The target is an XRE family transcriptional regulator from Lachnospiraceae.

Target sequence: MKNRILKIRKDNKLTQDAFAERLNLSKNFVWMLEKGERIASDRTIADICREFSVNERWIRTGEGEMYKEIEDEVAEVVSELLEESNPFYDLIIGIMETYQGLDSKSQELLKNSAQRLLDNLKKRD

Starting binder: PPPPAWSSARIARVVEREARRLPRRSASLARRGDHLDQFAAIVRDLPPFDSPSEFTRFVEEMAQ

Structure prediction before any mutation:
Amino acid sequence: MKNRILKIRKDNKLTQDAFAERLNLSKNFVWMLEKGERIASDRTIADICREFSVNERWIRTGEGEMYKEIEDEVAEVVSELLEESNPFYDLIIGIMETYQGLDSKSQELLKNSAQRLLDNLKKRD
Amino acid sequence: PPPPAWSSARIARVVEREARRLPRRSASLARRGDHLDQFAAIVRDLPPFDSPSEFTRFVEEMAQ
Repeated sequence: MKNRILKIRKDNKLTQDAFAERLNLSKNFVWMLEKGERIASDRTIADICREFSVNERWIRTGEGEMYKEIEDEVAEVVSELLEESNPFYDLIIGIMETYQGLDSKSQELLKNSAQRLLDNLKKRD
Repeated sequence: PPPPAWSSARIARVVEREARRLPRRSASLARRGDHLDQFAAIVRDLPPFDSPSEFTRFVEEMAQ
């Protein structure tokens, strides 16, 4: 369990202070959990799973997927667009093949252009 | 009712999930998975999309 708690924190790029703050815990308590000096209560486990969308089975046993499935309208639409048979999927692959052929400076420019492109699309509405 | 904003982080997590679901049966499927992971990284840092059609138009415009 201690290693999986550490993995949740590291995966979310949080310091022990920031992780503790989101869970309403002390930094020292988080440190104890990650060292195995304290065992997380059922309530603490539930709080972690709710805050970070983690599967309780995984945090307790290591079995199954770490994160809960995203089961809403957004996830349904995105998953359908990414099906191998969908022409939309080939657009993404083509973009990324082009992106990989660029040097690091050009890649950064493309990322910045993506930001501006989305801002421009929002203005049309 | 307006949906929650099409969070770029949520979209990125869905893309990453689909990349993990790709079988490693061939080098081309492995490359497609890597491409989706890179795409997710780009999307994660974008502002939220306002609608599903905004997301698809964004990708279409990028493909040009």

Every structure and binding effect described here is a computational prediction, not a measurement.

## Round 1

Glu18 to Arg, Ile42 to Thr and Leu46 to Ile versus the starting binder, our first working design: a large predicted advantage to the working design. There, Glu18 hydrogen-bonds to target Ser79, Ile42 lies against target Met96, Tyr99 and Lys111, and Leu46 covers target Ala114, Gln115 and Leu118. The variant cannot be placed reliably, so a loss of nonpolar contact is only a guess at the cause.

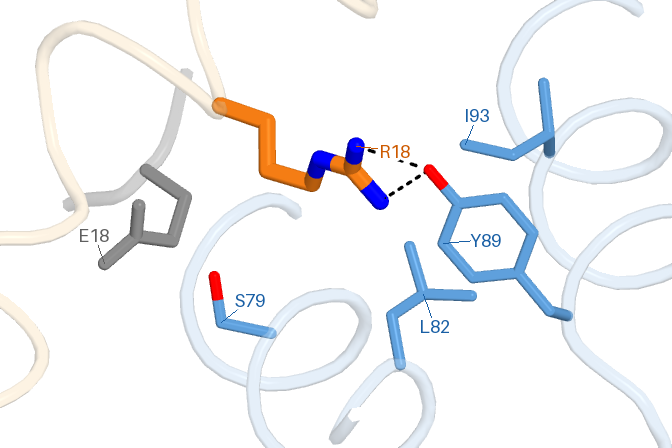
Glu18 to Arg near target Ser79 and Leu82, with the old side chain gray, the new one orange and target residues blue. In every panel, a dashed line is a polar contact in that particular model; the description keeps to bonds found in a majority of the models.

## Round 2

According to the prediction, the variant with Pro1 to Asn, His35 to Leu and Glu54 to Gln binds better than the working design. In helix 2, Leu35 keeps histidine's contacts with target Ile93, Met96 and Glu97, probably suiting that partly oily surface, while binder Arg31 takes over the hydrogen bond to target Gln100. In helix 3, Gln54 gives up a salt bridge to target Lys122 but removes a negative charge beside target Asp125. Position 1 makes no lasting contact. All three replacements are kept.

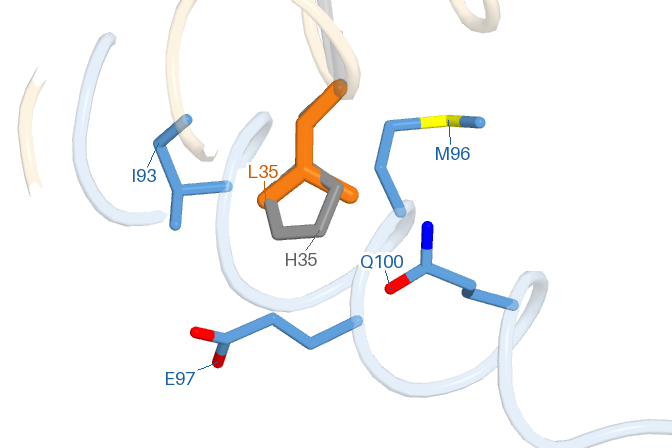
His35 to Leu against target Ile93, Met96, Glu97 and Gln100, with the old binder laid onto the new pose.

## Round 3

With Arg17 to Val, Glu18 to Leu and Ser53 to Lys, the binder is predicted to bind much less tightly. Leu18 cannot make glutamate's hydrogen bond to target Ser79 and only grazes target Leu82, which also loses binder Val15. Positions 17 and 53 have little or no contact before or after, so I suspect that helix 1 loosens around position 18. The variant is dropped.

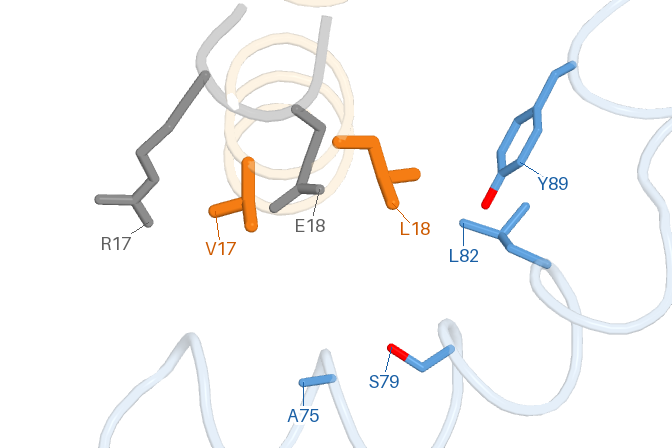
Glu18 to Leu and Arg17 to Val near target Ala75, Ser79 and Leu82.

## Round 4

Pro3 to Leu, Arg10 to Asp and Thr56 to Ile versus the working design: predicted advantage to the variant, which is carried forward. Position 56, in helix 3, still meets target Leu81 and Phe88, but now offers them a larger, wholly nonpolar side chain, a plausible source of the gain. Asp10 settles against target Ile70, which the arginine only brushed, and may also contribute. Position 3 stays off the interface.

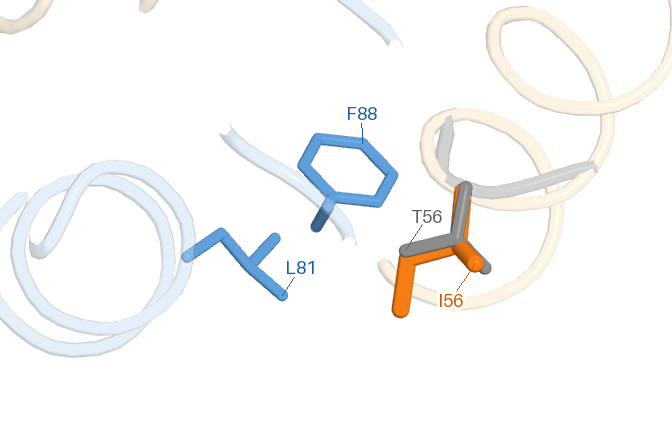
Thr56 to Ile against target Leu81 and Phe88, with the old binder laid onto the new pose.

## Round 5

The variant with Ile11 to Thr, Glu16 to Ile and Leu35 to Ala is predicted to bind far worse than the working design. Ile11 normally touches target Val78 and Leu35 spans the patch around target Ile93 and Met96, while Glu16 has no steady partner. No dependable complex emerges, perhaps because both hydrophobic side chains shrink at once.

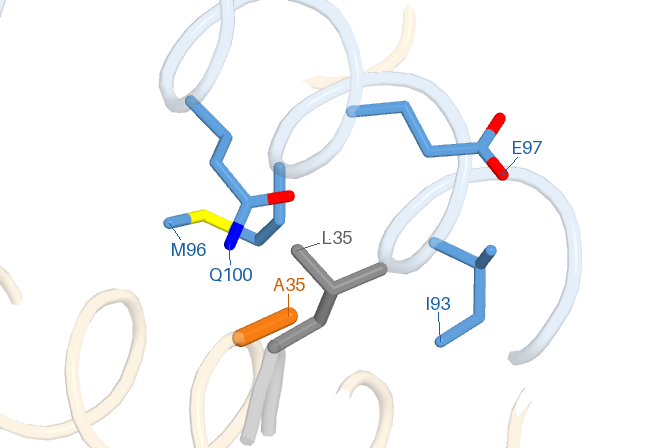
Leu35 to Ala, overlaid on the earlier pose, near target Ile93, Met96, Glu97 and Gln100.

## Round 6

With Phe39 to Val, Asp50 to Asn and Glu61 to Trp, modelled binding is much weaker. The replacements remove a helix 2 ring from target Ile92 and Met96, along with the charges that pair Asp50 with target Lys122 and Glu61 with target Arg124. Any of these losses could matter, and the variant's position is too uncertain to say more.

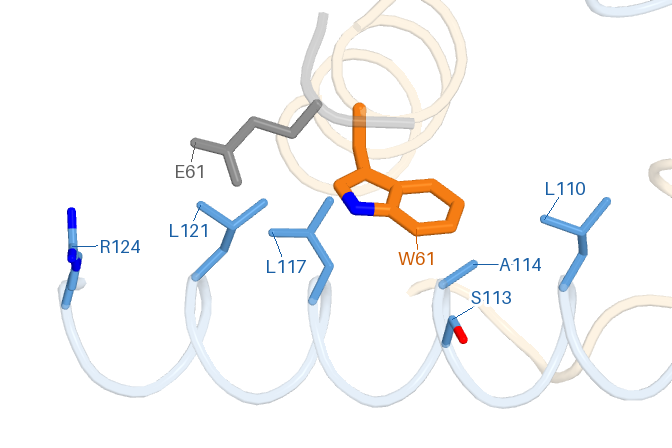
Glu61 to Trp near target Leu117, Leu121 and Arg124.

## Round 7

Phe49 to Leu, Phe55 to Met and Arg57 to Thr versus the working design: the prediction strongly favors the working design. Loop residue Phe49 rests on target Leu118, and Phe55 of helix 3 on target Leu81 and Phe88, whereas their replacements only skim these surfaces. Binder Asp50 also loses its salt bridge to target Lys122. Thr57 preserves the contact with target Leu121, so the missing rings seem the likelier cause.

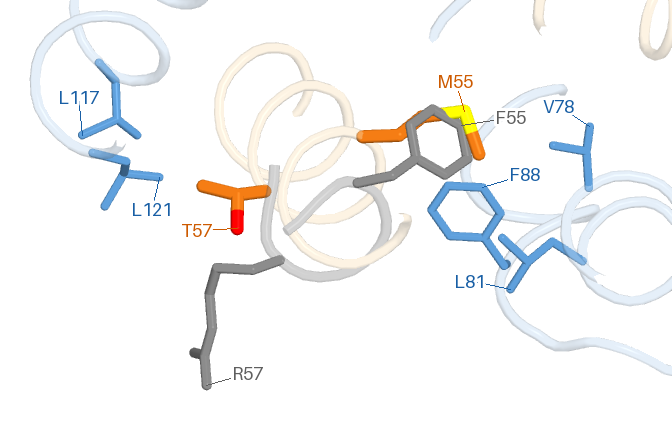
Arg57 to Thr and Phe55 to Met near target Leu81, Phe88 and Leu121.

## Round 8

According to the prediction, the variant with Arg13 to Met, Val15 to Leu and Leu36 to Phe binds worse than the working design. Met13 loses arginine's hydrogen bond to the backbone of target Lys68 and its contact with target Ile70. Leu15 still meets target Leu82. Phe36 adds target Leu82 and Ile92 to its existing partners, Tyr89 and Ile93, but binder Arg32 and Leu35 shed contacts. The ring's wider reach apparently does not repay these losses.

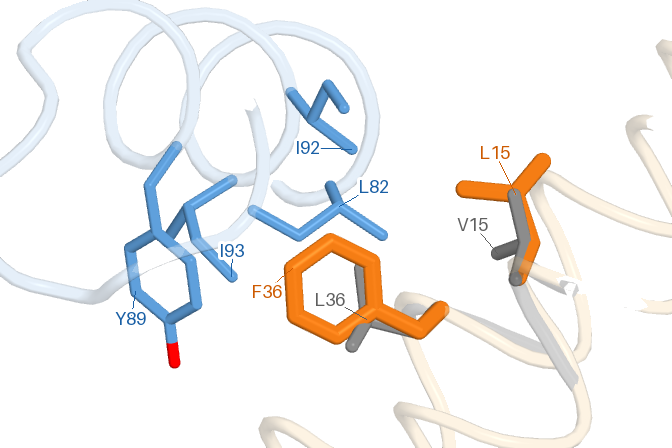
Leu36 to Phe and Val15 to Leu near target Leu82, Tyr89, Ile92 and Ile93, with the old binder laid onto the new pose.

## Round 9

With Ala9 to Val, Leu46 to Ala and Ile56 to Val, the binder is expected to hold the target less tightly. Ala46 lets go of target Leu118 and scarcely reaches target Gln115, while Val56 keeps target Phe88 but loses target Leu81. Position 9 stays marginal, and binder Asp50 loses its salt bridge. Despite new contacts elsewhere, the side chains at 46 and 56 seem too short.

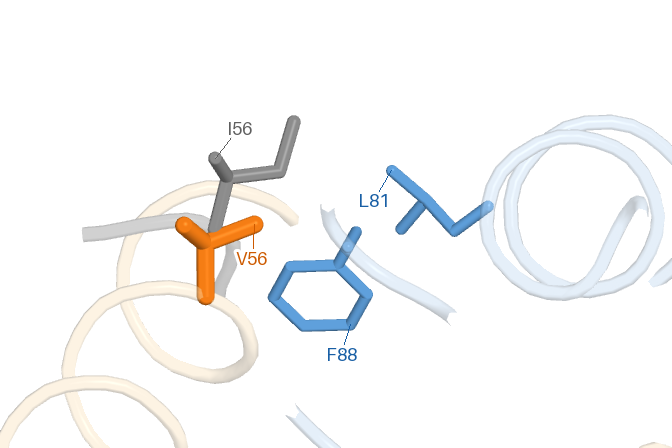
Ile56 to Val beside target Leu81 and Phe88.

## Round 10

Ala9 to Leu, Glu16 to Ser and Gln38 to Tyr versus the working design: the working design leads by a wide predicted margin. Gln38 sits at the fringe of target Met96, Tyr99 and Gln100, Ala9 just reaches target Ser53, and Glu16 is free of the target. The variant has no trustworthy placement, and these faint contacts do not explain the result.

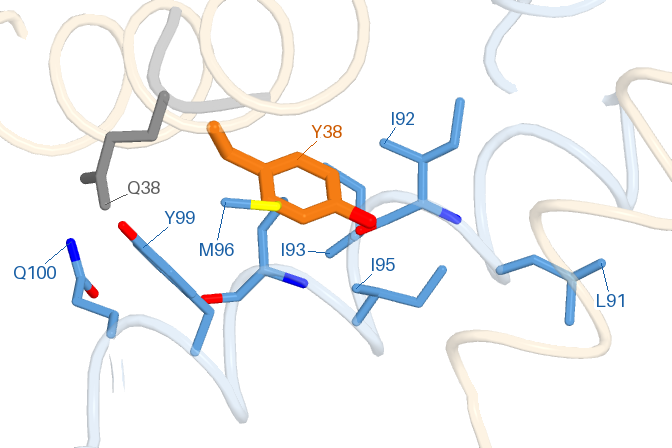
Gln38 to Tyr, overlaid on the earlier pose, near target Met96, Tyr99 and Gln100.

## Round 11

The variant with Pro4 to Thr, Gln38 to Phe and Phe49 to Ala is computed to bind far worse than the working design. Its binding geometry is unresolved. Pro4 and Gln38 are peripheral, but alanine strips away the ring that meets target Leu118. That echoes round 7, although an aromatic residue at 38, as in round 10, could also be responsible.

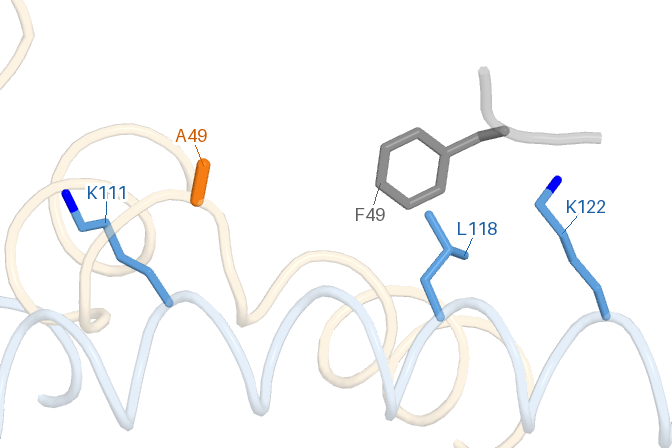
Phe49 to Ala, overlaid on the earlier pose, near target Lys111, Leu118 and Lys122.

## Round 12

With Gln38 to Ile, Phe39 to Val and Gln54 to Arg, predicted binding is much looser, and no convincing complex forms. Beside the peripheral change at 38, the ring on target Ile92 and Met96 disappears again. Arginine at 54, where glutamine touches target Leu118, would also bring positive charge near target Lys122, though target Asp125 might compensate.

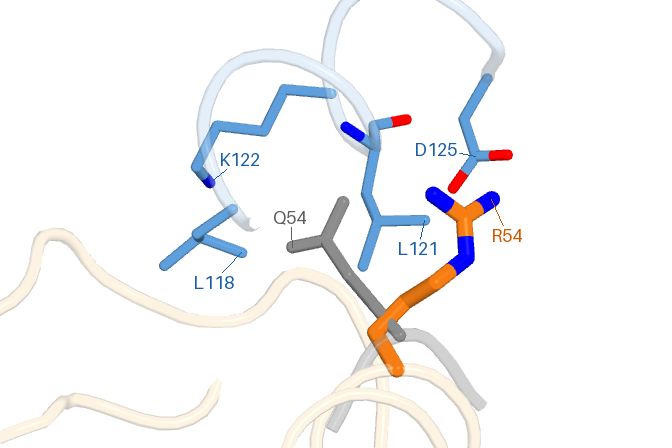
Gln54 to Arg, overlaid on the earlier pose, near target Leu118, Lys122 and Asp125.

## Round 13

Glu18 to Lys, Arg32 to Lys and Asp45 to Ala versus the working design: predicted advantage to the variant, and all three are kept. Lys18 stays against target Leu82 and trades the hydrogen bond to target Ser79 for a salt bridge with target Glu84. Lys32 retains target Ile93 but not Tyr89, and position 45 still only grazes target Gln115. The new charge pair is an attractive explanation, but it is not isolated, and arginine at 18 belonged to a far poorer variant in round 1.

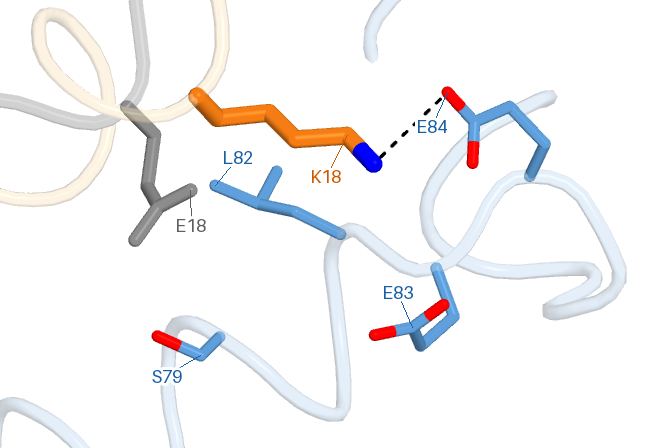
Glu18 to Lys near target Ser79, Leu82, Glu83 and Glu84.

## Round 14

According to the prediction, the variant with Arg13 to Asn, Phe39 to Val and Pro48 to Ile binds far worse than the working design. Its placement is uncertain, but Asn13 is probably too short to reach the backbone of target Lys68. Losing proline may relax the loop whose backbone hydrogen-bonds to target Lys122, and Val39 again offers less to target Ile92 and Met96.

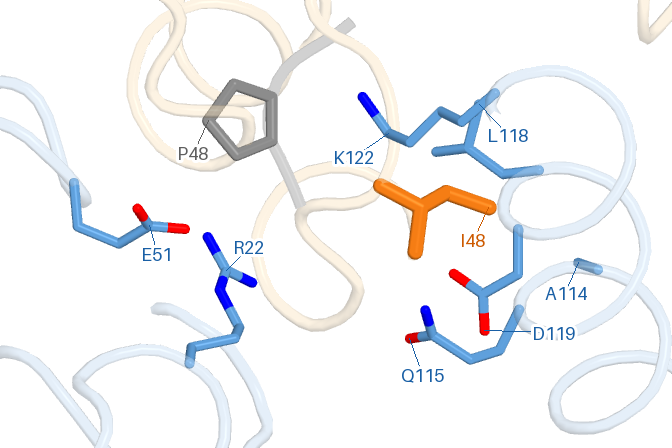
Pro48 to Ile, overlaid on the earlier pose, near target Gln115, Leu118 and Lys122.

## Round 15

With Ala45 to Ile, Leu46 to Phe and Gln54 to Met, the binder is expected to bind much less tightly. Methionine forfeits the hydrogen bond that Gln54 now makes to target Asp125. Added bulk at 45 and 46 may also crowd the surface around target Gln115, though without a reliable complex this remains conjecture.

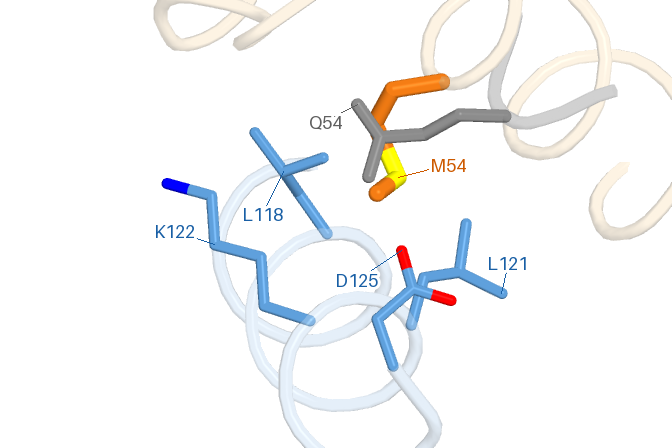
Gln54 to Met near target Leu118, Leu121, Lys122 and Asp125.

## Round 16

Ile11 to Phe, Leu46 to Val and Ile56 to Ser versus the working design: a large computed advantage to the working design. The variant finds no clear seat. Phe11 may be too bulky against target Val78, Val46 too short for target Leu118, and Ser56 too small and polar for target Leu81 and Phe88.

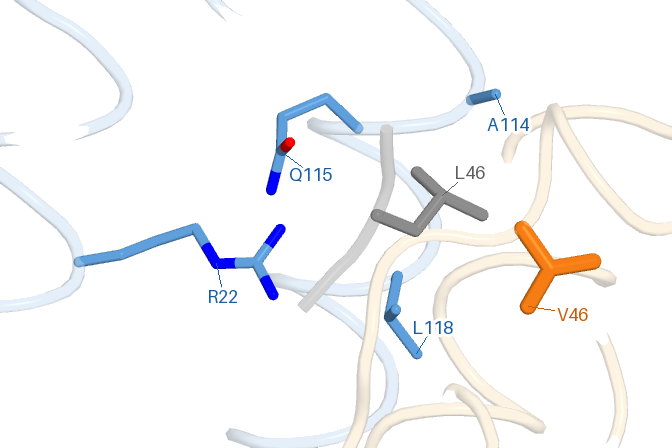
Leu46 to Val, overlaid on the earlier pose, near target Ala114, Gln115 and Leu118.

## Round 17

The variant with Pro4 to Lys, Phe39 to Ile and Glu61 to Trp is predicted to bind far worse than the working design, and its orientation is unsettled. Pro4 has no steady contact, while Trp61 removes the charge that pairs with target Arg124. Isoleucine, like valine, may be a poor substitute for a flat ring over target Ile92 and Met96.

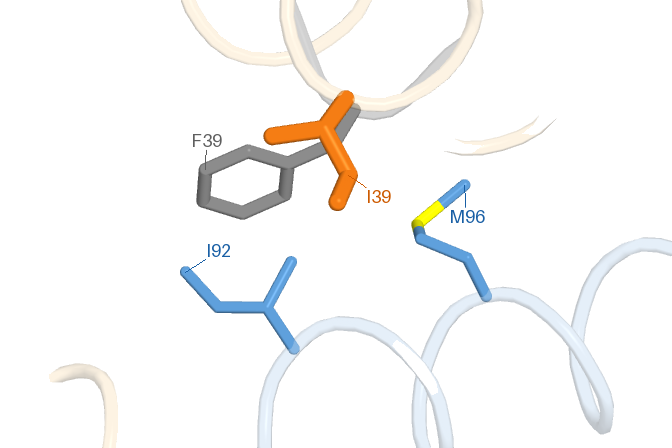
Phe39 to Ile, overlaid on the earlier pose, beside target Ile92 and Met96.

## Round 18

With Pro4 to His, Lys18 to His and Pro48 to Phe, modelled binding is much weaker, with no credible arrangement on the target. Position 4 starts outside the interface. His18, shorter than lysine and mostly neutral, is unlikely to keep the salt bridge to target Glu84, and Phe48 may reshape the loop facing target Lys122.

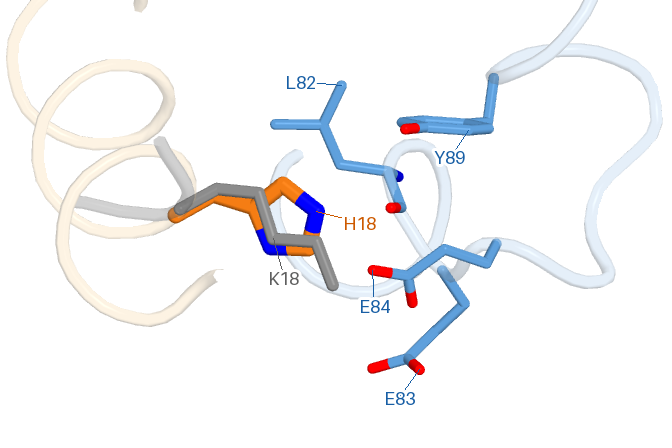
Lys18 to His, overlaid on the earlier pose, near target Leu82 and Glu84.

## The resulting design

The best design is the round 13 variant, which also carries the replacements from rounds 2 and 4 and is predicted to bind far better than the starting binder, through a confidently modelled interface.

Final binder: NPLPAWSSADIARVVERKARRLPRRSASLARKGDLLDQFAAIVRALPPFDSPSQFIRFVEEMAQ

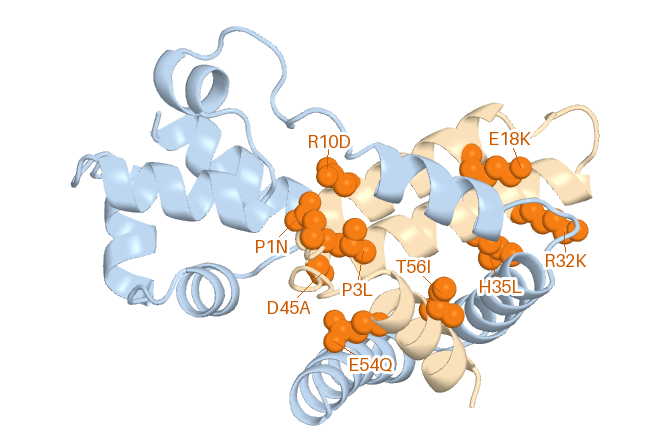
The whole final complex, with the target pale blue, the binder pale orange and side chains that differ from the start as orange spheres.

## What this target wants

Replacements always came in groups, so preferences at single positions are inferences. The predictions favor a broad, closely fitted hydrophobic face. In binder helix 1, Trp6, Ile11, Val14 and Val15 cover the target around Val78 and Leu82. In helix 2, Leu35, Leu36, Phe39 and Ile42 cover the area of target Ile92, Ile93 and Met96. The loop's Leu46 and Phe49 join Phe58 on target Leu118, while Phe55 and Ile56 of helix 3 meet target Leu81 and Phe88.

Around that face, the predictions favor polar groups with matching partners: binder Arg13 with the backbone of target Lys68, Lys18 with target Glu84, Asp50 and the Pro48 backbone with target Lys122, Glu61 with target Arg124, and a neutral Gln54 beside target Asp125.

They argue against replacing the binder's rings at 39, 49 and 55, shortening the side chains at 35 and 56, or departing from leucine at 46 and proline at 48. Extra hydrophobic bulk is no general remedy, since every variant with a new aromatic residue at 11, 36, 38, 46, 48 or 61 is predicted to bind less well.